The binder covered a stretch of strands and loops on the thiamine biosynthesis protein ThiS from Thermoprotei, a surface where hydrophobic side chains lay among acidic and basic ones. It was a nanobody (VHH) of 121 residues, and both chains are numbered sequentially here, with no antibody numbering scheme. All structures and outcomes were computed, and none was tested by experiment.

Target sequence: MVIVRIIDESIKEVNLECSNKSSVNLHKLIEILELNNDIEYMVISDGKVLDESEDICRYKKVIVTVLAEGG

Starting nanobody: QVQLQESGGGLEQPGGSLRLSCATSGVDSDFWMIGWYRQAPGKQRELVATFILGPMTRYADFVEGRFTISRDNAKNTVYLQMNGLRPEDTAVYYCHAFDLESNDPDDDDYWGQGTQVTVSS

Modelled complex:
């Protein structure tokens, strides 16, 4: 089970059930959570932005937010 | 221990300006989200502006370029400069910090006590 904190206009939390037989990358996560496909998201865990291909199910908690622009 | 203290709220006229301050302790601004949410009476708390992973910023659409988030790391203070104030900006403004390094789902975000901003019609 992975806790997904979604931080966009509001703060939400979802518990993601993971299978031992499949992985969940960012694209799959967007699909599962029914997030807006027209928006670019990033996933953060342990203070680091995860690669799009990274398996979310490796983590206890991840943070999903809209891809921020540099300041 | 994380502590957040807001100040700078008050009563203002439409078109006026205010600068909110959030004094922080125990927050590493490079590995945190830190910024501002607001809550108007009868509404849900909503994002206004935040820093994320250091200098990156995000603003809510309703800000429309009127507000600017900034910070002074030497003073551990985050600011919200609010210009072009409108009556609909009336709300309690909260400083919010979110620990992007935490693996503890029950202990990763913190709120200040809020500062009231009132824009008269």
């Amino acid at each position: 089970m992975v806790i997904v904190r979604i931080i966009d206009e509001s703060i939400k939390e979802v518990n993601l059930e993971c299978s031992n037989k499949s992985s969940v990358n960012l694209h799959k996560l967007i699909e599962i959570l029914e997030l807006n496909n027209d928006i670019e998201y990033m996933v953060i865990s342990d203070g680091k932005v995860l690669d799009e291909s990274e398996d979310i199910c490796r983590y206890k908690k991840v943070i999903v937010t809209v891809l921020a622009e540099g300041g | 221990q994380v502590q957040l203290q807001e100040s700078g709220g008050g009563l203002e006229q439409p078109g006026g300006s205010l600068r909110l301050s959030c004094a922080t302790s125990g927050v590493d601004s490079d590995f945190w989200m830190i910024g501002w949410y607001r809550q108007a009476p009868g509404k849900q708390r909503e994002l206004v502006a935040t820093f994320i992973l250091g200098p990156m910023t995000r603003y809510a659409d309703f800000v429309e370029g009127r507000f600017t988030i900034s910070r002074d790391n030497a003073k551990n203070t985050v600011y919200l400069q609010m210009n072009g104030l409108r009556p609909e900006d009336t709300a309690v403004y909260y400083c919010h910090a979110f620990d992007l390094e935490s693996n503890d789902p029950d202990d990763d975000d913190y709120w200040g006590q809020g500062t009231q901003v009132t824009v008269s019609s």

The first candidate carried T57->N/R58->M in CDR2. Binder T57 had grazed target A68 and E69, while R58 lay against target D8 and V66. Once both replacements were in the sequence, predicted affinity was lower. The complex could not be modelled reliably; losing a positive charge beside D8 may have mattered, but the two effects were not separated.

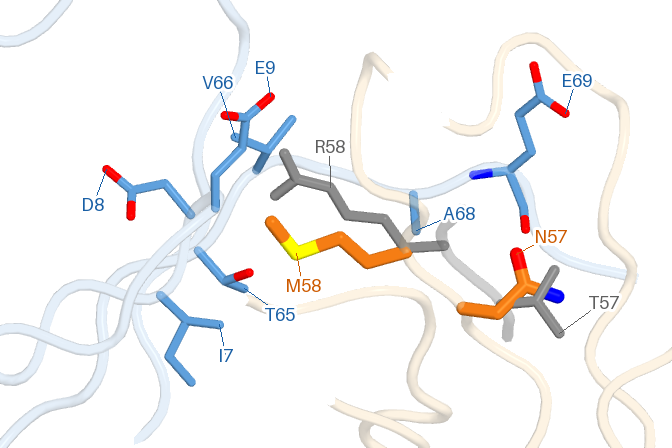
R58->M and T57->N near target D8, V66, A68 and E69, with old side chains in gray, new ones in orange and target residues in blue. Throughout, dashed lines are the polar contacts of just the one model drawn; the text follows the consensus of the predictions, so the two can differ.

P55->D replaced a CDR2 proline that brushed target G71. In the modelled complex this was an affinity-neutral change, and the starting design was kept. The aspartate found no lasting partner, suggesting that the position contributed little.

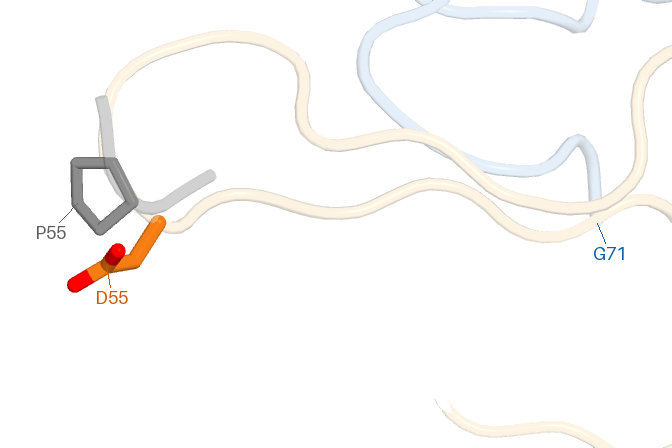
P55->D beside target G71.

M56->R/D108->E altered a CDR2 methionine resting on target A68 and a CDR3 aspartate that formed salt bridges with target R5 and K61. The pair seemed to do nothing to predicted binding and was set aside. R56 still met A68, but E108 lost the bridges despite keeping its charge, and binder F98 and L100 lost hydrophobic contacts. The contacts did not explain why these losses cost so little.

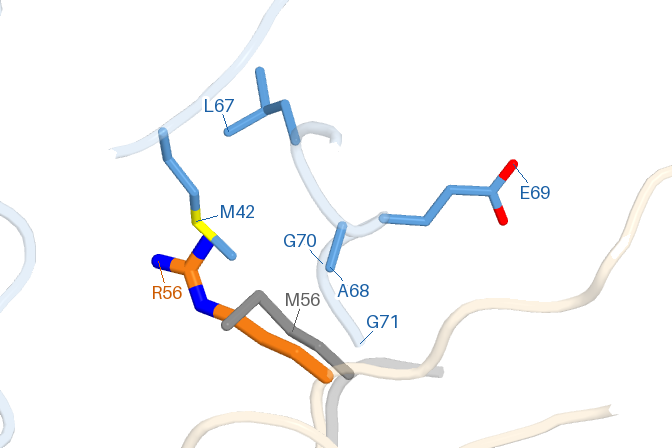
M56->R with target M42 and L67 to G71.

E101->K reversed the charge of a CDR3 residue pressed against target D46. With this replacement made, the binder was expected to bind better, and it became the best design so far. The lysine also lay against D46, though without a salt bridge, so the likely benefit was relief of the repulsion between neighbouring carboxylates.

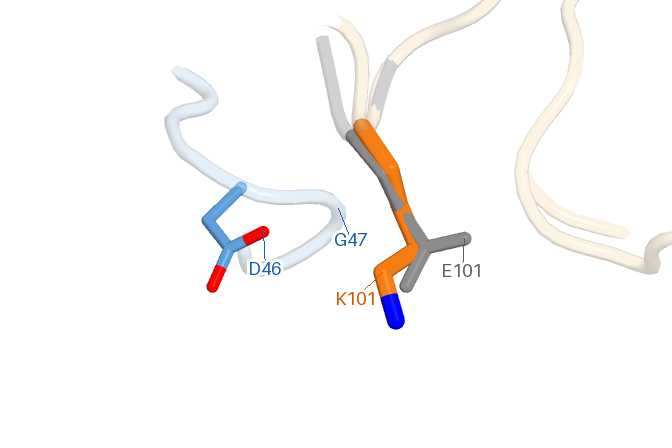
E101->K beside target D46 and G47.

L100->F/D108->E again lengthened the aspartate bridging target R5 and K61. It also replaced a CDR3 leucine that rested on target I44 and I63 and made a main-chain hydrogen bond with G47. This candidate was predicted to bind less tightly than the best design so far, and no dependable complex emerged. Since E108 had been tolerated in another pairing, crowding by the phenyl ring was a plausible but unproven cause.

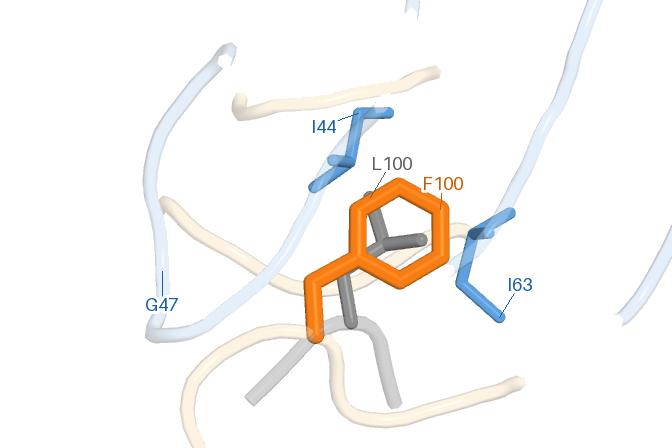
L100->F among target I44, G47 and I63.

L53->R/D108->P changed a CDR2 leucine at the fringe of target I44, G47 and V49, together with the same bridging aspartate. With both in place, computed affinity fell, and the binder's placement became uncertain. Either a charge beside a hydrophobic patch or a proline constraining CDR3 could have been responsible.

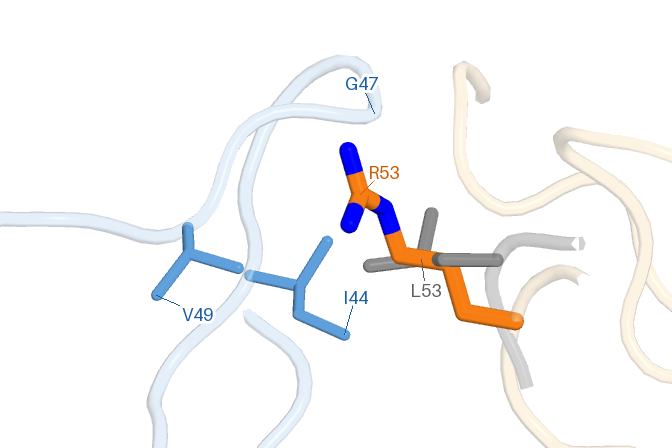
L53->R near target I44, G47 and V49.

N103->Q extended a CDR3 amide that only just reached target K61. For the modelled complex the change was neutral in affinity, and it was not retained. The glutamine came within reach of target S45 and D46 as well, but apparently too loosely to matter.

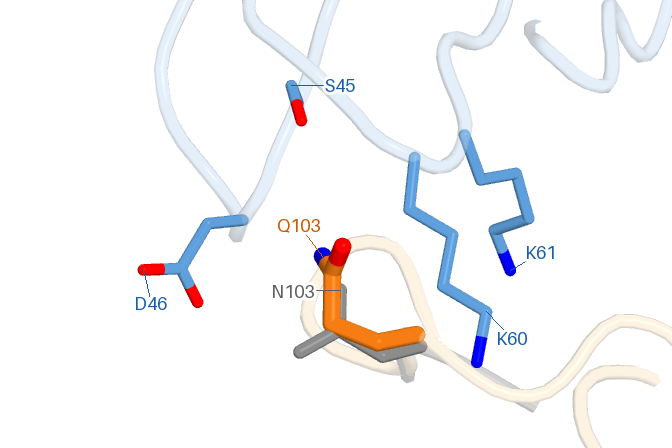
N103->Q with target S45, D46, K60 and K61.

M56->L/N103->Q combined that extension near target K61 with replacement of the methionine, which now lay on target A68 and E69. The change seemed to leave predicted binding as it was. L56 merely skimmed target L67, and Q103 lightly touched S45, D46, K60 and K61. The methionine's contacts therefore appeared dispensable.

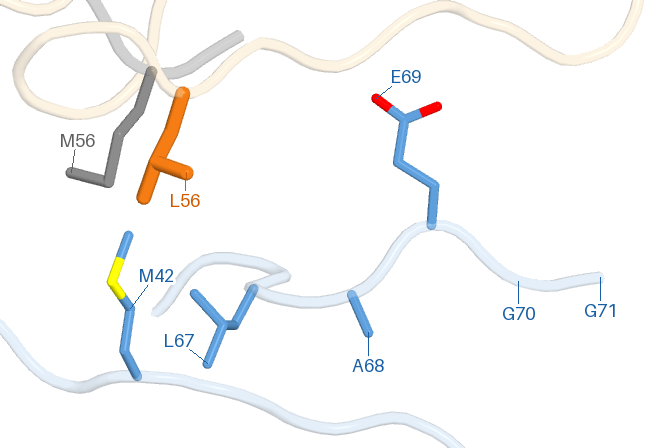
M56->L with target M42 and L67 to G71.

F31->L/F98->I removed aromatic rings from CDR1, against target G47, and from CDR3, against target R5, I7 and I63. So altered, the binder was expected to bind about equally well, and the pair was not kept. L31 drew back from G47, while I98 retained the ring's partners, suggesting that an aliphatic side chain sufficed there. Binder D107 gained a hydrogen bond to target K61 as S102 and D108 lost their links to it.

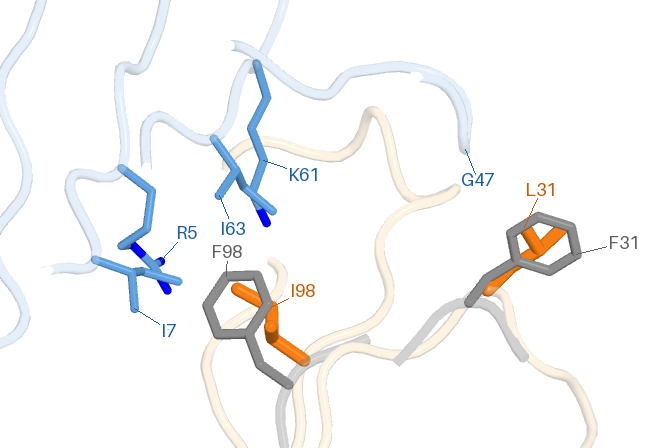
F98->I and F31->L with target R5, I7, G47, K61 and I63.

L53->M/M56->L exchanged the CDR2 residues that bordered target I44, G47 and V49 and covered target A68 and E69, respectively. The candidate was predicted to bind about as tightly as the best design so far, which stayed in place. M53 settled onto I44 and V49, and L56 kept A68, but the closer packing at 53 brought no evident net benefit.

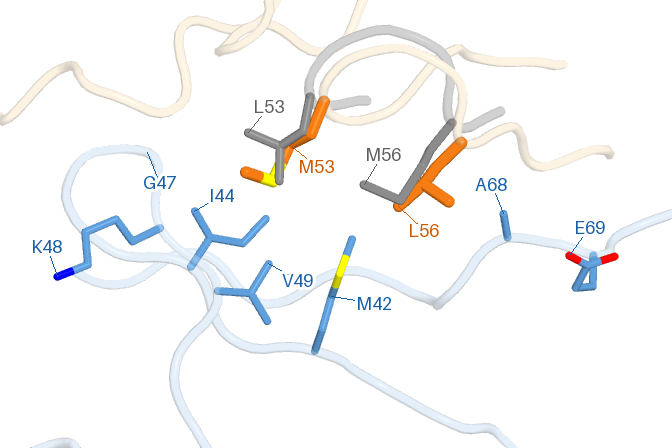
L53->M and L56 from M56->L, with target I44, V49, A68 and E69.

P55->E/S102->R replaced the proline near target G71 and a CDR3 serine that made a backbone hydrogen bond to target K61. Once these were introduced, predicted affinity was lower. Neither new residue held on to the target, and binder P105 left target I3 while D108 lost its bridge to R5. As an acid at 55 had been harmless before, suspicion fell on the bulky positive arginine in a region near K61, although it was not tested alone.

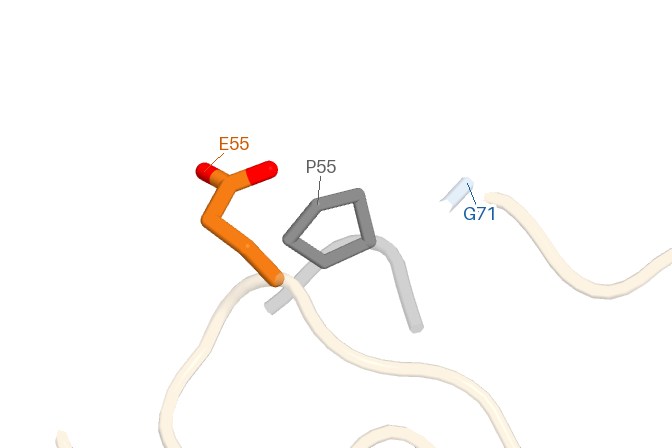
P55->E beside target G71.

F98->L/N103->Q changed the ring lying on target R5, I7 and I63 and the amide at the edge of target K61. In the modelled complex the pair enhanced affinity, giving a new best design so far. L98 retained only I63, but Q103 now hydrogen-bonded to target S45 and the backbone of K60 and K61, and binder R58 bonded to the backbone of target I7 and D8. Because N103->Q alone had been neutral, the smaller residue at 98 may have let the binder settle where these bonds could form.

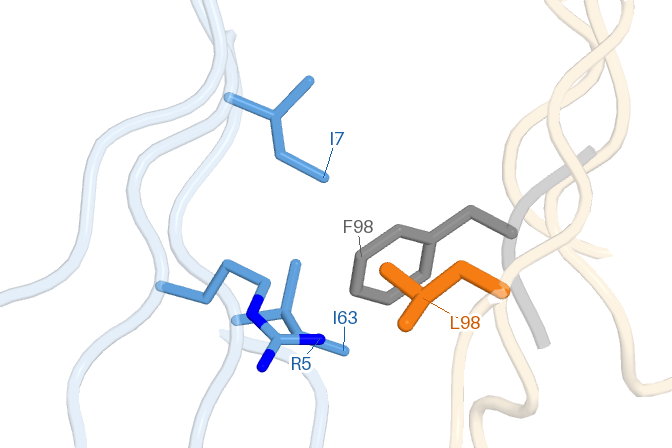
F98->L against target R5, I7 and I63.

Q103->G/D109->E removed that glutamine, with its bonds to target S45, K60 and K61, and lengthened a CDR3 aspartate that by then only grazed target R5. The change seemed to hurt predicted binding. Glycine made no persistent contact, and E109 stayed at the margin of target R5 and I11. The lost hydrogen bonds were the likelier cause, perhaps compounded by a more flexible loop.

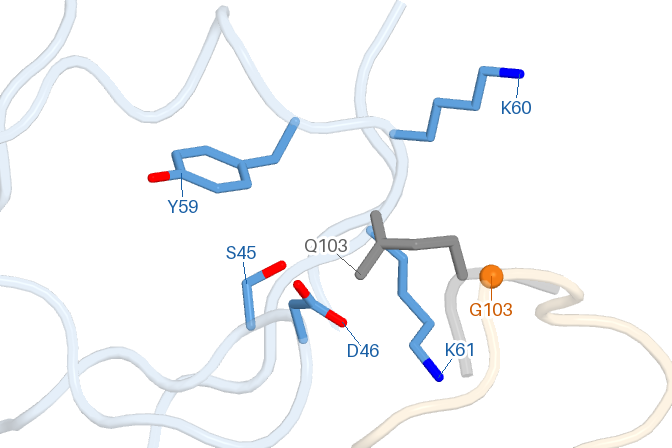
Q103->G with target S45, D46, Y59, K60 and K61.

M33->W/P105->M replaced a CDR1 methionine on target I7 and a CDR3 proline that sat on target I3 and K61, with a backbone hydrogen bond to R5. With these replacements the binder was expected to bind worse. W33 added target T65, but M105 kept only I3, and binder R58 shifted from the backbone of target I7 and D8 to that of V66. The large indole may have displaced its neighbours, or the loop may have needed the proline's rigidity.

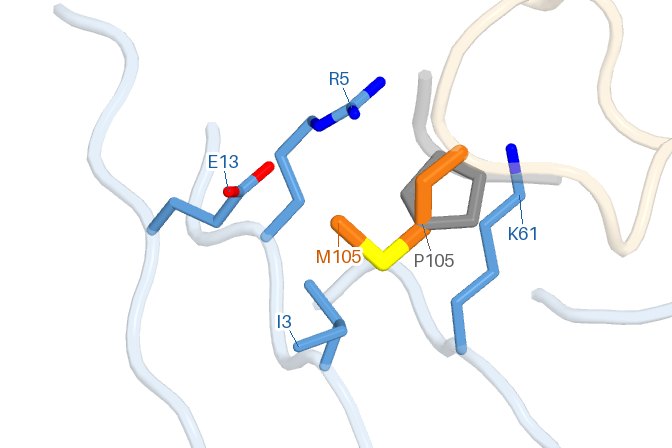
P105->M with target I3, R5, E13 and K61.

S102->T/D109->Q altered the serine bonded through the backbone to target K61 and the aspartate loosely adjoining target R5. This candidate was predicted to bind more tightly than the best design so far and took its place. T102 preserved the bond and Q109 remained peripheral, while binder L98 and V100's predecessor, L100, came against target R5 and I63, respectively. A branched threonine might have steadied the loop, or shedding a charge might have helped; neither replacement was tested singly.

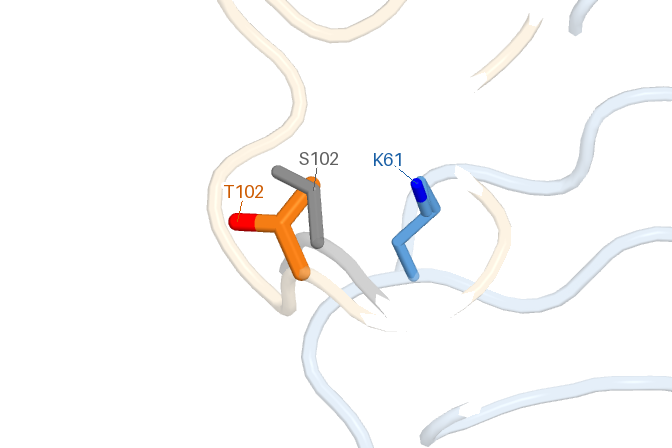
S102->T beside target K61.

F31->W enlarged the CDR1 ring covering target G47. Once tryptophan was in the sequence, predicted affinity was essentially unchanged, and it was not adopted. The indole also reached target I44 and K48, but binder L53 lost K48 and L98 lost target R5, so gains and losses may have cancelled.

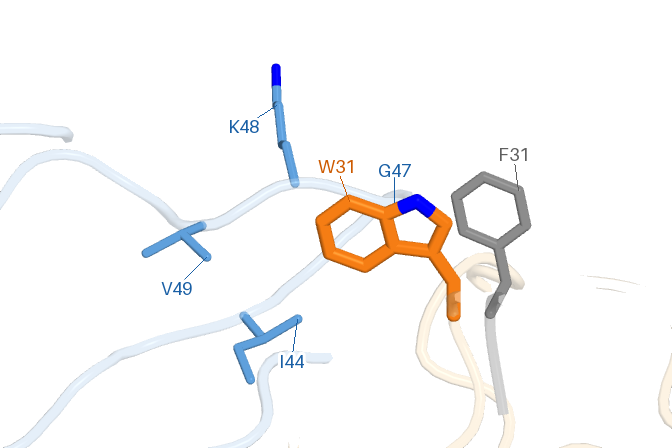
F31->W with target I44, G47, K48 and V49.

F31->Y/L100->V added a hydroxyl to that ring on target G47 and shortened the leucine on target I44 and I63, whose main chain bonded to D46 and G47. For the modelled complex this was an affinity-enhancing change, and it became the best design so far. Both residues kept their partners, and binder K101 now formed a salt bridge with target D46. Valine favors an extended backbone and may have positioned the adjacent lysine, though the tyrosine could have contributed too.

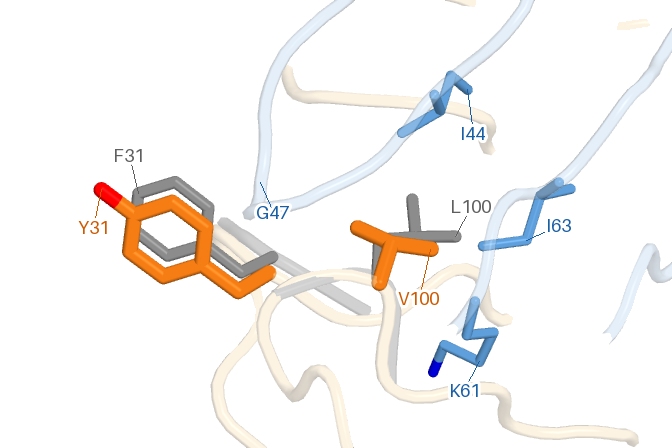
L100->V and F31->Y with target I44, G47, K61 and I63.

R58->V/L98->I replaced the leucine on target R5 and I63, and the arginine that lay against target D8 and V66 while hydrogen-bonding to T65 and the backbone of I7 and D8. The change seemed to hurt predicted binding severely. V58 reached only target A68, I98 kept only I63, and binder M33 left target I7. Isoleucine at 98 had been tolerated in an earlier design, so the arginine's lost hydrogen bonds were the more probable cause.

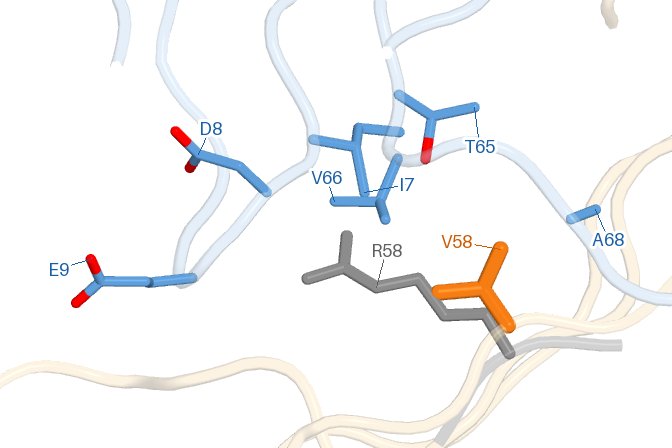
R58->V with target I7, D8, E9, T65, V66 and A68.

K101->H/Q109->M changed the lysine that bridged to target D46 and lay along G47, as well as the glutamine skirting target R5 and I11. With both made, the binder was expected to bind far worse. H101 kept G47 but lost D46, M109 remained marginal, and binder Y31 came away from G47. Histidine, shorter and mostly uncharged, probably could not replace the salt bridge, although an effect of the methionine was not excluded.

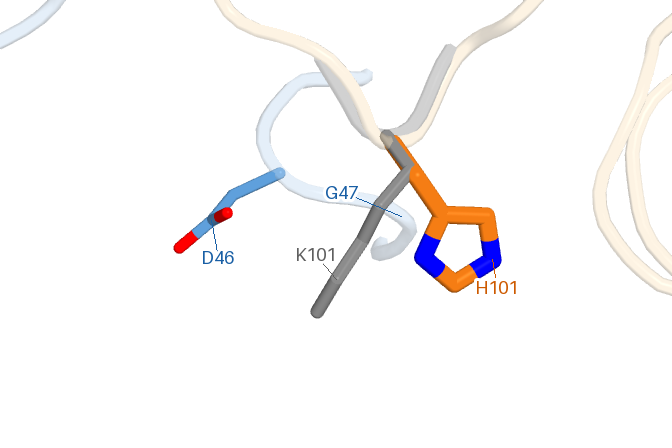
K101->H beside target D46 and G47.

The best design overall carried F31->Y/F98->L/L100->V/E101->K/S102->T/N103->Q/D109->Q. It was predicted to bind far better than the starting nanobody, with a confidently modelled interface.

Final nanobody: QVQLQESGGGLEQPGGSLRLSCATSGVDSDYWMIGWYRQAPGKQRELVATFILGPMTRYADFVEGRFTISRDNAKNTVYLQMNGLRPEDTAVYYCHALDVKTQDPDDDQYWGQGTQVTVSS

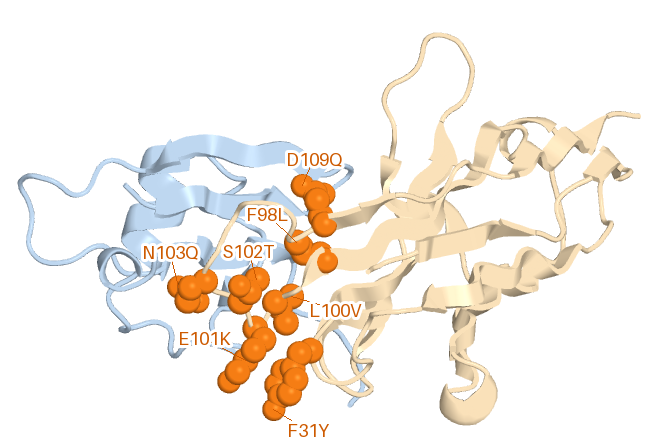
The final complex, with the target in pale blue, the binder in pale orange and side chains that differ from the start as orange spheres.

The predictions favored a binder whose CDR3 combined compact hydrophobic residues with well-placed polar ones. Leucine at binder position 98 and valine at 100 covered target I63, with R5 and I44 on either side, and the main chain at 100 paired with target D46 and G47. Lysine at 101 suited target D46, and its introduction was the only improvement traced to a single replacement. Threonine at 102 and glutamine at 103 supplied hydrogen bonds around target S45, K60 and K61, while P105 rested on target I3 and D108 bridged R5 and K61. Outside CDR3, the favored design kept R58 for the backbone of target I7 and D8, M33 on I7, a ring at 31 over G47, and framework Y37 and W111 on target I11. Binder positions 55 and 56 appeared comparatively permissive.

The clearest thing to avoid was an acid facing target D46. On the less certain evidence of paired replacements, the predictions also disfavored removing R58, K101 or P105, reducing 103 to glycine, placing large side chains at 33, 100 or 102, and introducing arginine at 53 or proline at 108. Added contact area alone was not enough; the favored replacements were mostly modest ones, accompanied by better charge pairing, hydrogen bonding or packing nearby.